# Side-chain requirements of a minibinder against a lipocalin-like protein

## The starting design and its placement

The starting design is a 69-residue minibinder with two helices followed by two short strands. It sits against a surface, formed largely by loops, of a lipocalin-like domain-containing protein from Hyphomicrobiales. Every structure and binding effect described here is a computational prediction, not a measurement.

Target sequence: MATAEALLGTWKMISWTRELVATGAVTDAMGSDPVGYISYQPDGRMMALVLDRNRVKPVGSAPSPEEKIDLFDSMLAYAAAYTLEDDKVTHHVDAAWNPTWQIDLIRPYTLVGDRLVISGAPGHDPATGEAVIYRMEFRKV

Starting binder sequence: QEEIPRNDPADVAEYRRLAARLDELRDAGIDLHADPEGRRVVAGSRELRKKFRAKGYMVFDTGAIMYQQ

The binder's first helix pairs Asp23 and Asp27 with target Arg53. Its second helix presents Arg46, Arg49, Lys50 and its own Arg53 to an acidic target helix bearing Glu66, Asp70 and Asp73. The binder's strands and their connecting loop reach target Trp16, Ala29, Met30 and Tyr134. Each variant is made from and compared with the working design, the best obtained up to that point.

## The helices and their surroundings

The first variant, Val42Met with Ile65Glu, is predicted to destabilize the complex. In the second helix, methionine rests on target Val56 just as valine does. In the second strand, isoleucine's contact with target Trp16 gives way to a glutamate against target Trp101. Placing a charge among aromatic rings may be costly, although the two edits cannot be separated.

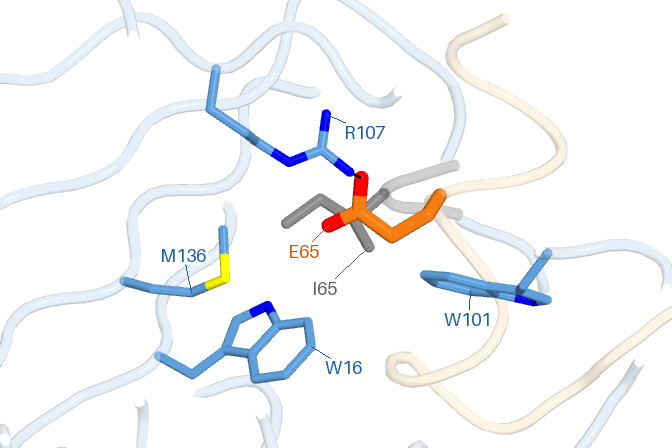
Ile65Glu near target Trp16 and Trp101, with the old side chain in gray, the new one in orange and target residues in blue. Each close-up shows one of several predicted models, with close polar atoms joined by dashes; some don't hold up in repeat predictions, and the text doesn't count them.

Arg16Met and Arg26Glu, both in the first helix, also lower predicted stability. Position 16 loses its salt bridge to target Asp125, while escaping the like charge of target Arg18. Position 26 trades hydrogen bonds to the backbone of target Arg53 and Arg55, which glutamate cannot donate, for contact with target Asn54. The binder also shifts its position.

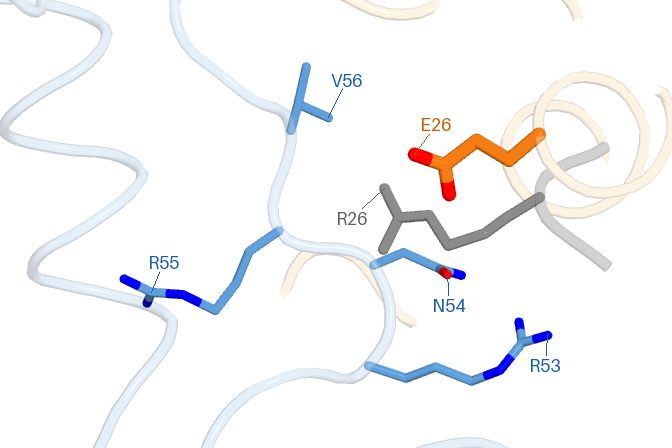
Arg26Glu beside target Arg53, Asn54, Arg55 and Val56.

Combining Val12Met with Arg46Glu is predicted to destabilize the complex severely. In the working design, first-helix Val12 touches target Ala127, and second-helix Arg46 lies against target Glu66 and pairs with target Asp70. The variant cannot be placed reliably, so repulsion between the new glutamate and the acidic helix is only a plausible explanation.

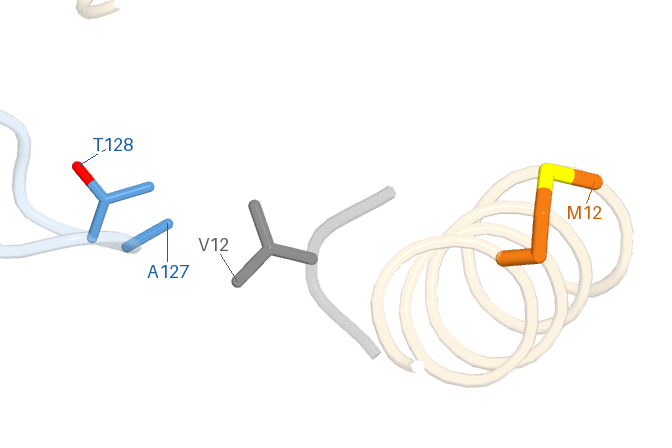
Val12Met near target Ala127 and Thr128, with the variant superimposed on the earlier design's pose.

Pro5Tyr with Leu32Trp leaves predicted stability about the same, and neither edit is kept. Tyrosine in the N-terminal loop grazes target residues 127 to 129, where proline has no lasting contact. Between the helices, tryptophan takes over leucine's contact with target Val56. The larger rings bring no evident net benefit, and binder Arg26 loses its bonds to the target backbone.

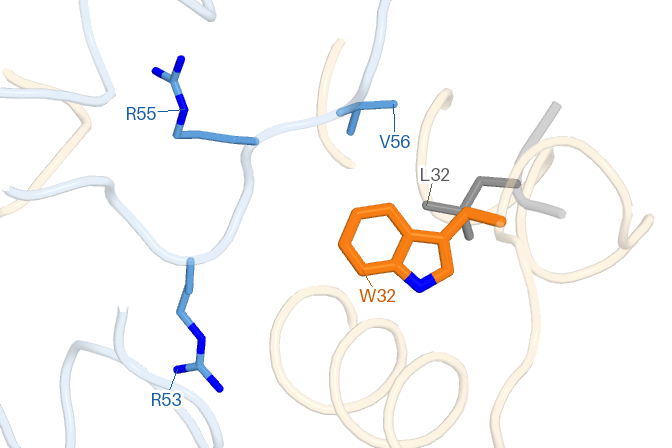
Leu32Trp beside target Arg53, Arg55 and Val56.

A less stable complex is predicted for Ile4Asn with Arg53Met. Neither residue at position 4 engages the target steadily. Binder Arg53, however, lies against target Ile69 and forms salt bridges with target Asp70 and Asp73, whereas methionine merely touches Asp73. Lost charge pairing is the likelier cause.

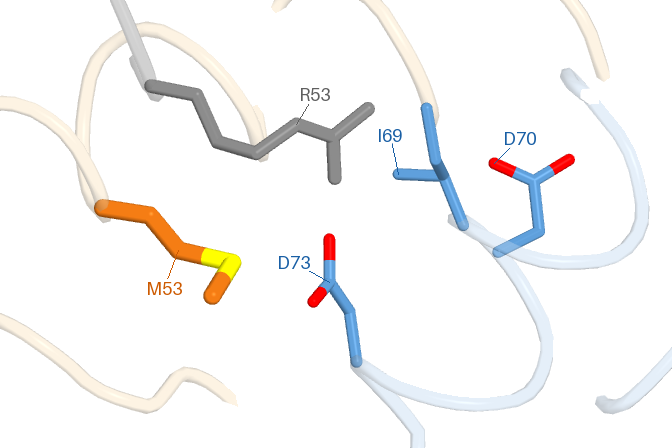
Binder Arg53Met facing target Ile69, Asp70 and Asp73.

Asp23Arg with Asp27Ala makes little difference to predicted stability and is not carried forward. Both first-helix salt bridges to target Arg53 disappear: the new arginine only brushes target Asn54, and alanine has no steady partner. These bridges may contribute little, or a new hydrogen bond from binder Asn7 to the backbone of target Pro126 may compensate.

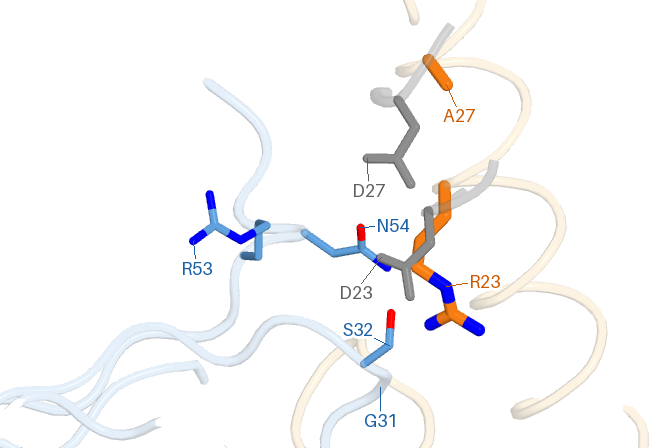
Asp23Arg and Asp27Ala near target Ser32, Arg53 and Asn54.

## The strands, their connecting loop and the N-terminal region

Met58Arg together with Asp61Asn is predicted to stabilize the complex, and this variant becomes the working design. In the first strand, Met58 has no steady contact, whereas arginine donates hydrogen bonds to the backbone of target Asp73 and Met75 and lies against target Trp97. In the connecting loop, Asp61 pairs with target Arg18 but sits near the like charge of target Asp125. As the binder shifts, the neutral Asn61 instead bonds to the backbone of target Asn54 and, through its own backbone, to target Asp52. Either edit, or both, could account for the gain.

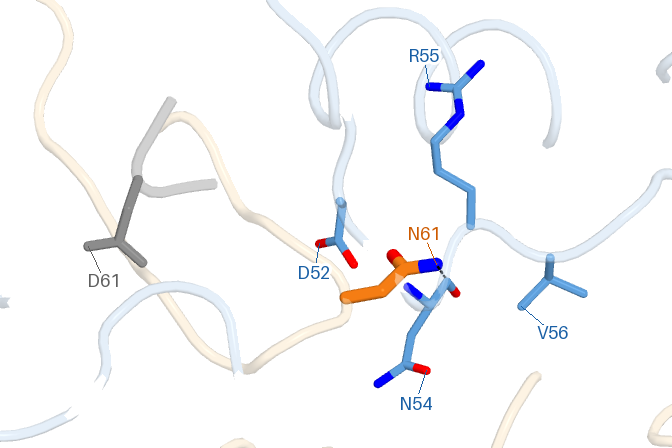
Asp61Asn near target Asp52 and Asn54, with the old binder superimposed on the new pose.

Against this new background, Phe60Ser with Asn61Thr is predicted to be destabilizing. Threonine preserves the hydrogen bonds of position 61. In the first strand, serine bonds to target Asp52 but cannot replace a ring that spans target Met30, Asp52 and Ser74, which suggests that covering this surface matters more than adding a polar contact.

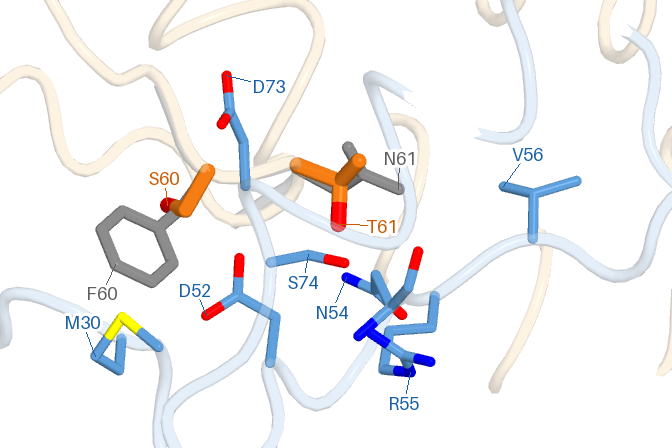
Asn61Thr and Phe60Ser among target Met30, Asp52, Asn54 and Ser74.

The first-helix edits Pro9Tyr and Arg16Gln bring a large predicted destabilization. Tyrosine keeps proline's contact with target Ala127 and extends it to Thr128, while glutamine removes a like charge near target Arg18. Binder Thr62 loses contacts with target Asp52 and Asn54, but these changes do not readily explain so large an effect.

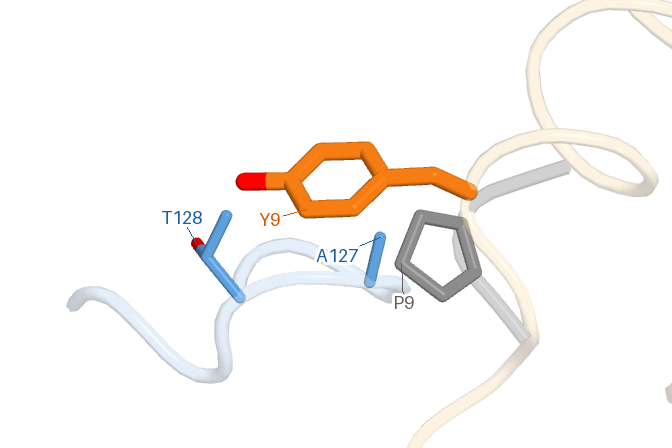
Pro9Tyr beside target Ala127 and Thr128.

Asn61Leu with Thr62Asn is likewise predicted to destabilize the complex strongly. The original loop residues hydrogen-bond to target Ala29, Asp52 and Asn54, and Thr62 also fits against target Met30 and Gly31. No dependable arrangement emerges for the variant. Leucine's lack of polar side-chain atoms and the loss of threonine's branched shape could each disrupt this network.

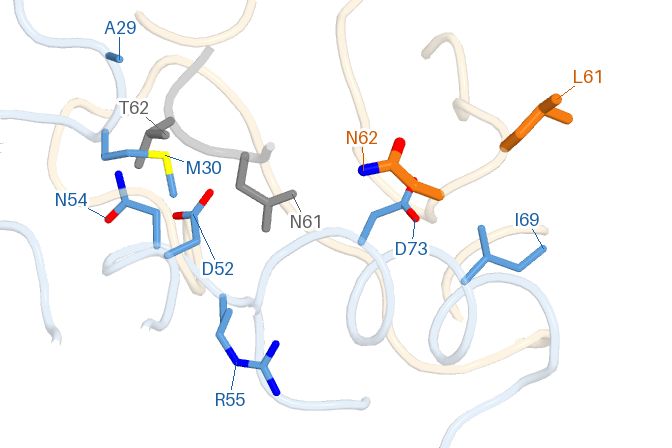
Thr62Asn and Asn61Leu near target Ala29, Met30, Asp52 and Asn54, with the variant superimposed on the earlier design's pose.

With Arg58Ala and Asn61Gln, predicted stability falls. Alanine gives up all of arginine's contacts with target Asp73, Met75 and Trp97. Glutamine keeps the backbone bond to target Asp52, but its longer side chain bonds to target Val56 in place of Asn54. Side-chain reach may therefore matter at both positions.

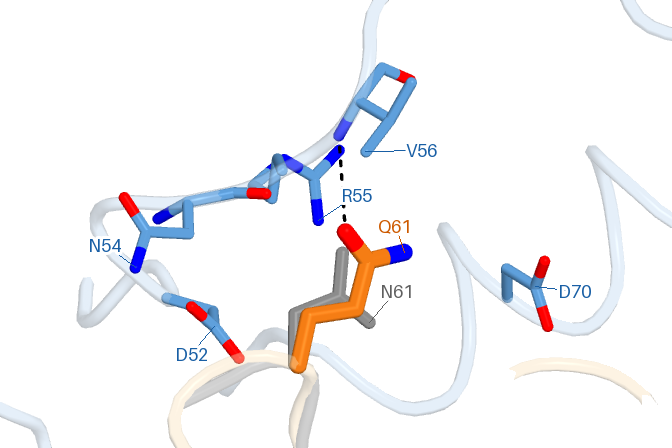
Asn61Gln near target Asp52, Asn54 and Val56.

Phe60Thr with Met66Glu is predicted to destabilize the complex markedly. Threonine only skims the surface that phenylalanine covers. In the second strand, methionine rests on target Trp16 and Tyr134, whereas glutamate scarcely reaches Tyr134. Both strands thus lose nonpolar packing, a probable source of the penalty.

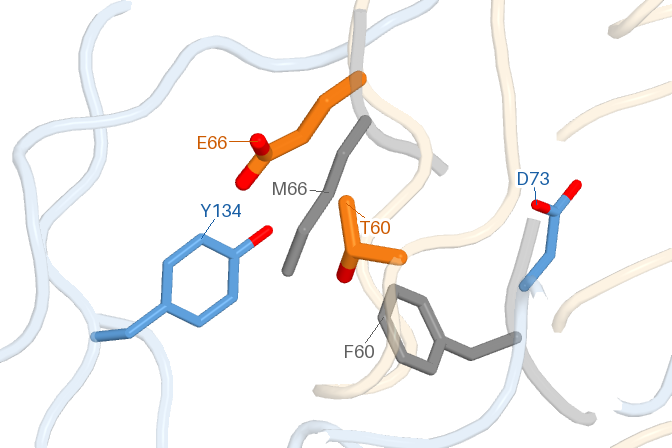
Phe60Thr and Met66Glu with target Asp73 and Tyr134, the old binder superimposed on the new pose.

Pairing Arg49Asn with Asn61Glu gives another large predicted loss of stability. In the second helix, a salt bridge to target Asp70 becomes a neutral hydrogen bond. The binder shifts, and Glu61 leaves target Asn54 to pair with target Arg18, close to target Asp125. This resembles the setting of the original Asp61, suggesting that an acid here draws the loop toward a less favorable site.

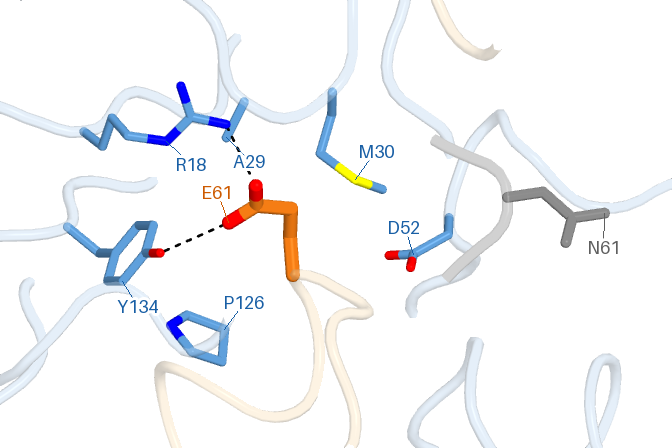
Asn61Glu near target Arg18, Ala29, Asp52 and Tyr134, with the old binder superimposed on the new pose.

Arg6Gln with Asn61Glu is also predicted to destabilize the complex greatly. In the working design, N-terminal Arg6 lies along target Ala127 and Thr128 and bonds to the latter's backbone. The variant's placement is too uncertain to assign contacts. The recurrence of Asn61Glu casts suspicion on that glutamate, although it is never tested alone.

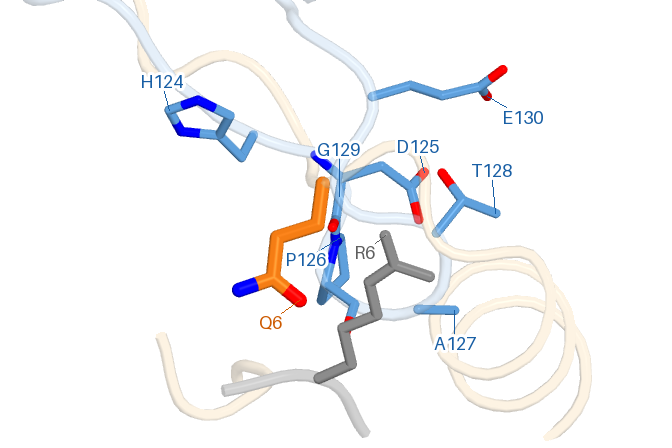
Arg6Gln beside target residues His124 to Glu130, with the variant superimposed on the earlier design's pose.

## The target's Asn54 loop and Met30 patch

Asp23Glu with Arg26Asn is predicted to stabilize the complex, and both first-helix edits enter the working design. Glutamate retains aspartate's salt bridge to target Arg53 and hydrogen bond to target Asn54, while adding packing against both and hydrogen bonds to target Ser32. Its extra methylene plausibly supplies the reach. Asn26 bonds to the side chain of target Asn54, replacing arginine's bonds to that loop's backbone. The share due to each edit is unresolved.

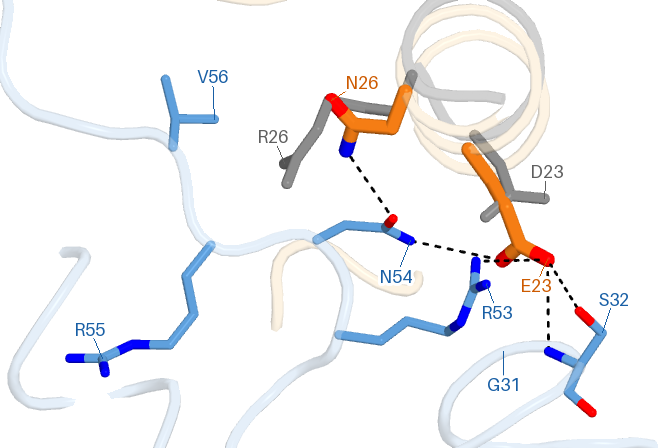
Asp23Glu and Arg26Asn near target Ser32, Arg53, Asn54 and Arg55.

Predicted stability is essentially unchanged by Asn26Gln with Lys50Arg, so the working design stands. Glutamine bonds to the backbone of target Asn54 instead of its side chain, and arginine preserves lysine's salt bridge to target Glu66. Both edits conserve the local chemistry, which probably explains the tolerance.

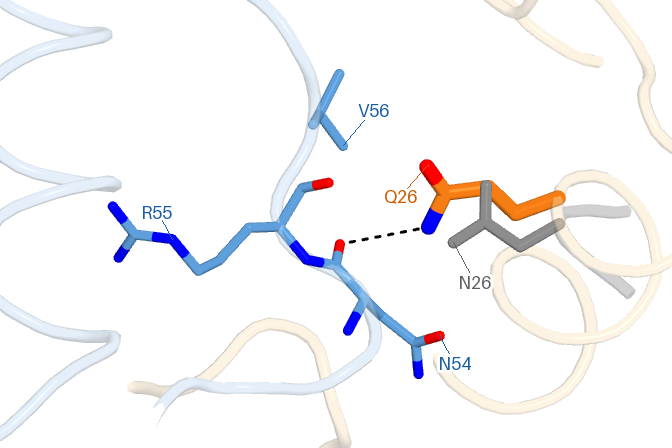
Asn26Gln beside target Asn54, Arg55 and Val56.

Ser45Ala with Ala64Leu yields a predicted stabilization, and both edits are retained. Position 45, in the second helix, has no steady target contact before or after. In the second strand, Ala64 hardly reaches target Ala29 and Met30, whereas leucine settles against both and against target Trp16 and Tyr134. Filling this hydrophobic patch is the likely benefit, though alanine's preference for helices may contribute.

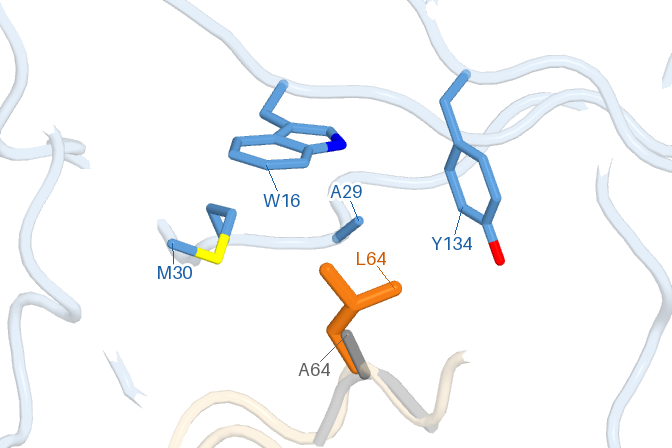
Ala64Leu among target Trp16, Ala29, Met30 and Tyr134.

Asp27Gln with Phe60Asn is predicted to destabilize the complex. Glutamine loses the salt bridge to target Arg53, and binder Glu23 loses its bridge to the same residue. Asparagine touches target Ser74 but no longer Met30 or Asp52, consistent with the other variants that replace Phe60 with a smaller polar residue.

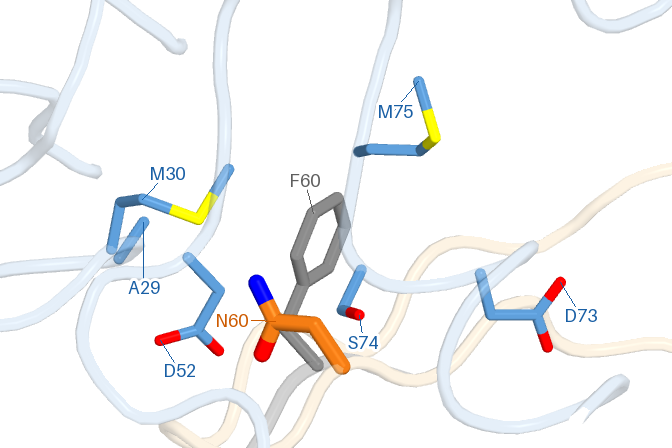
Phe60Asn near target Met30, Asp52 and Ser74.

## The resulting interface

The best design overall carries Asp23Glu, Arg26Asn, Ser45Ala, Met58Arg, Asp61Asn and Ala64Leu. Its interface is modelled with confidence, and its complex is predicted to be far more stable than that of the starting design.

Final binder sequence: QEEIPRNDPADVAEYRRLAARLEELNDAGIDLHADPEGRRVVAGARELRKKFRAKGYRVFNTGLIMYQQ

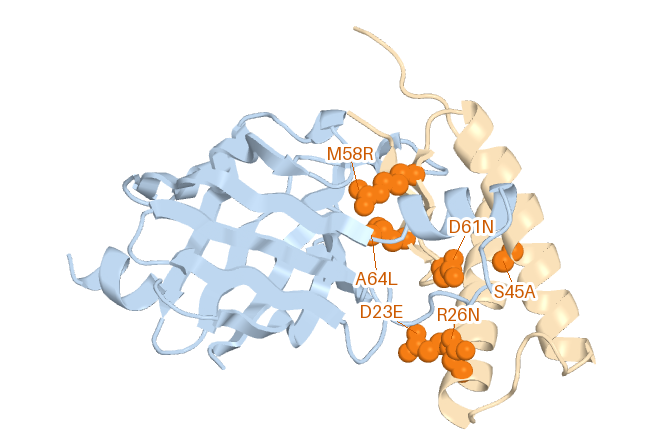
The whole final complex, with the target in pale blue, the binder in pale orange and side chains that differ from the start as orange spheres.

Because the edits come in pairs, preferences at single positions remain inferences. On the binder's strands, the predictions favor substantial nonpolar side chains: Phe60 over target Met30, Leu64 against target Trp16 and Tyr134, and Met66 alongside. They also favor a long hydrogen-bond donor, Arg58, that reaches the target backbone, and the neutral polar pair Asn61 and Thr62 beside target Asp52.

On the helices, the predictions favor positive charges at binder positions 46, 49, 50 and 53, facing the target's acidic helix, with either lysine or arginine at 50. Binder Glu23 and an amide at position 26 suit the target's Asn54 loop. The choices to avoid, on this computed evidence, are acids at binder positions 26, 46, 61, 65 and 66, small polar residues at 60, and removal of the arginines that meet target Asp70 and Asp73.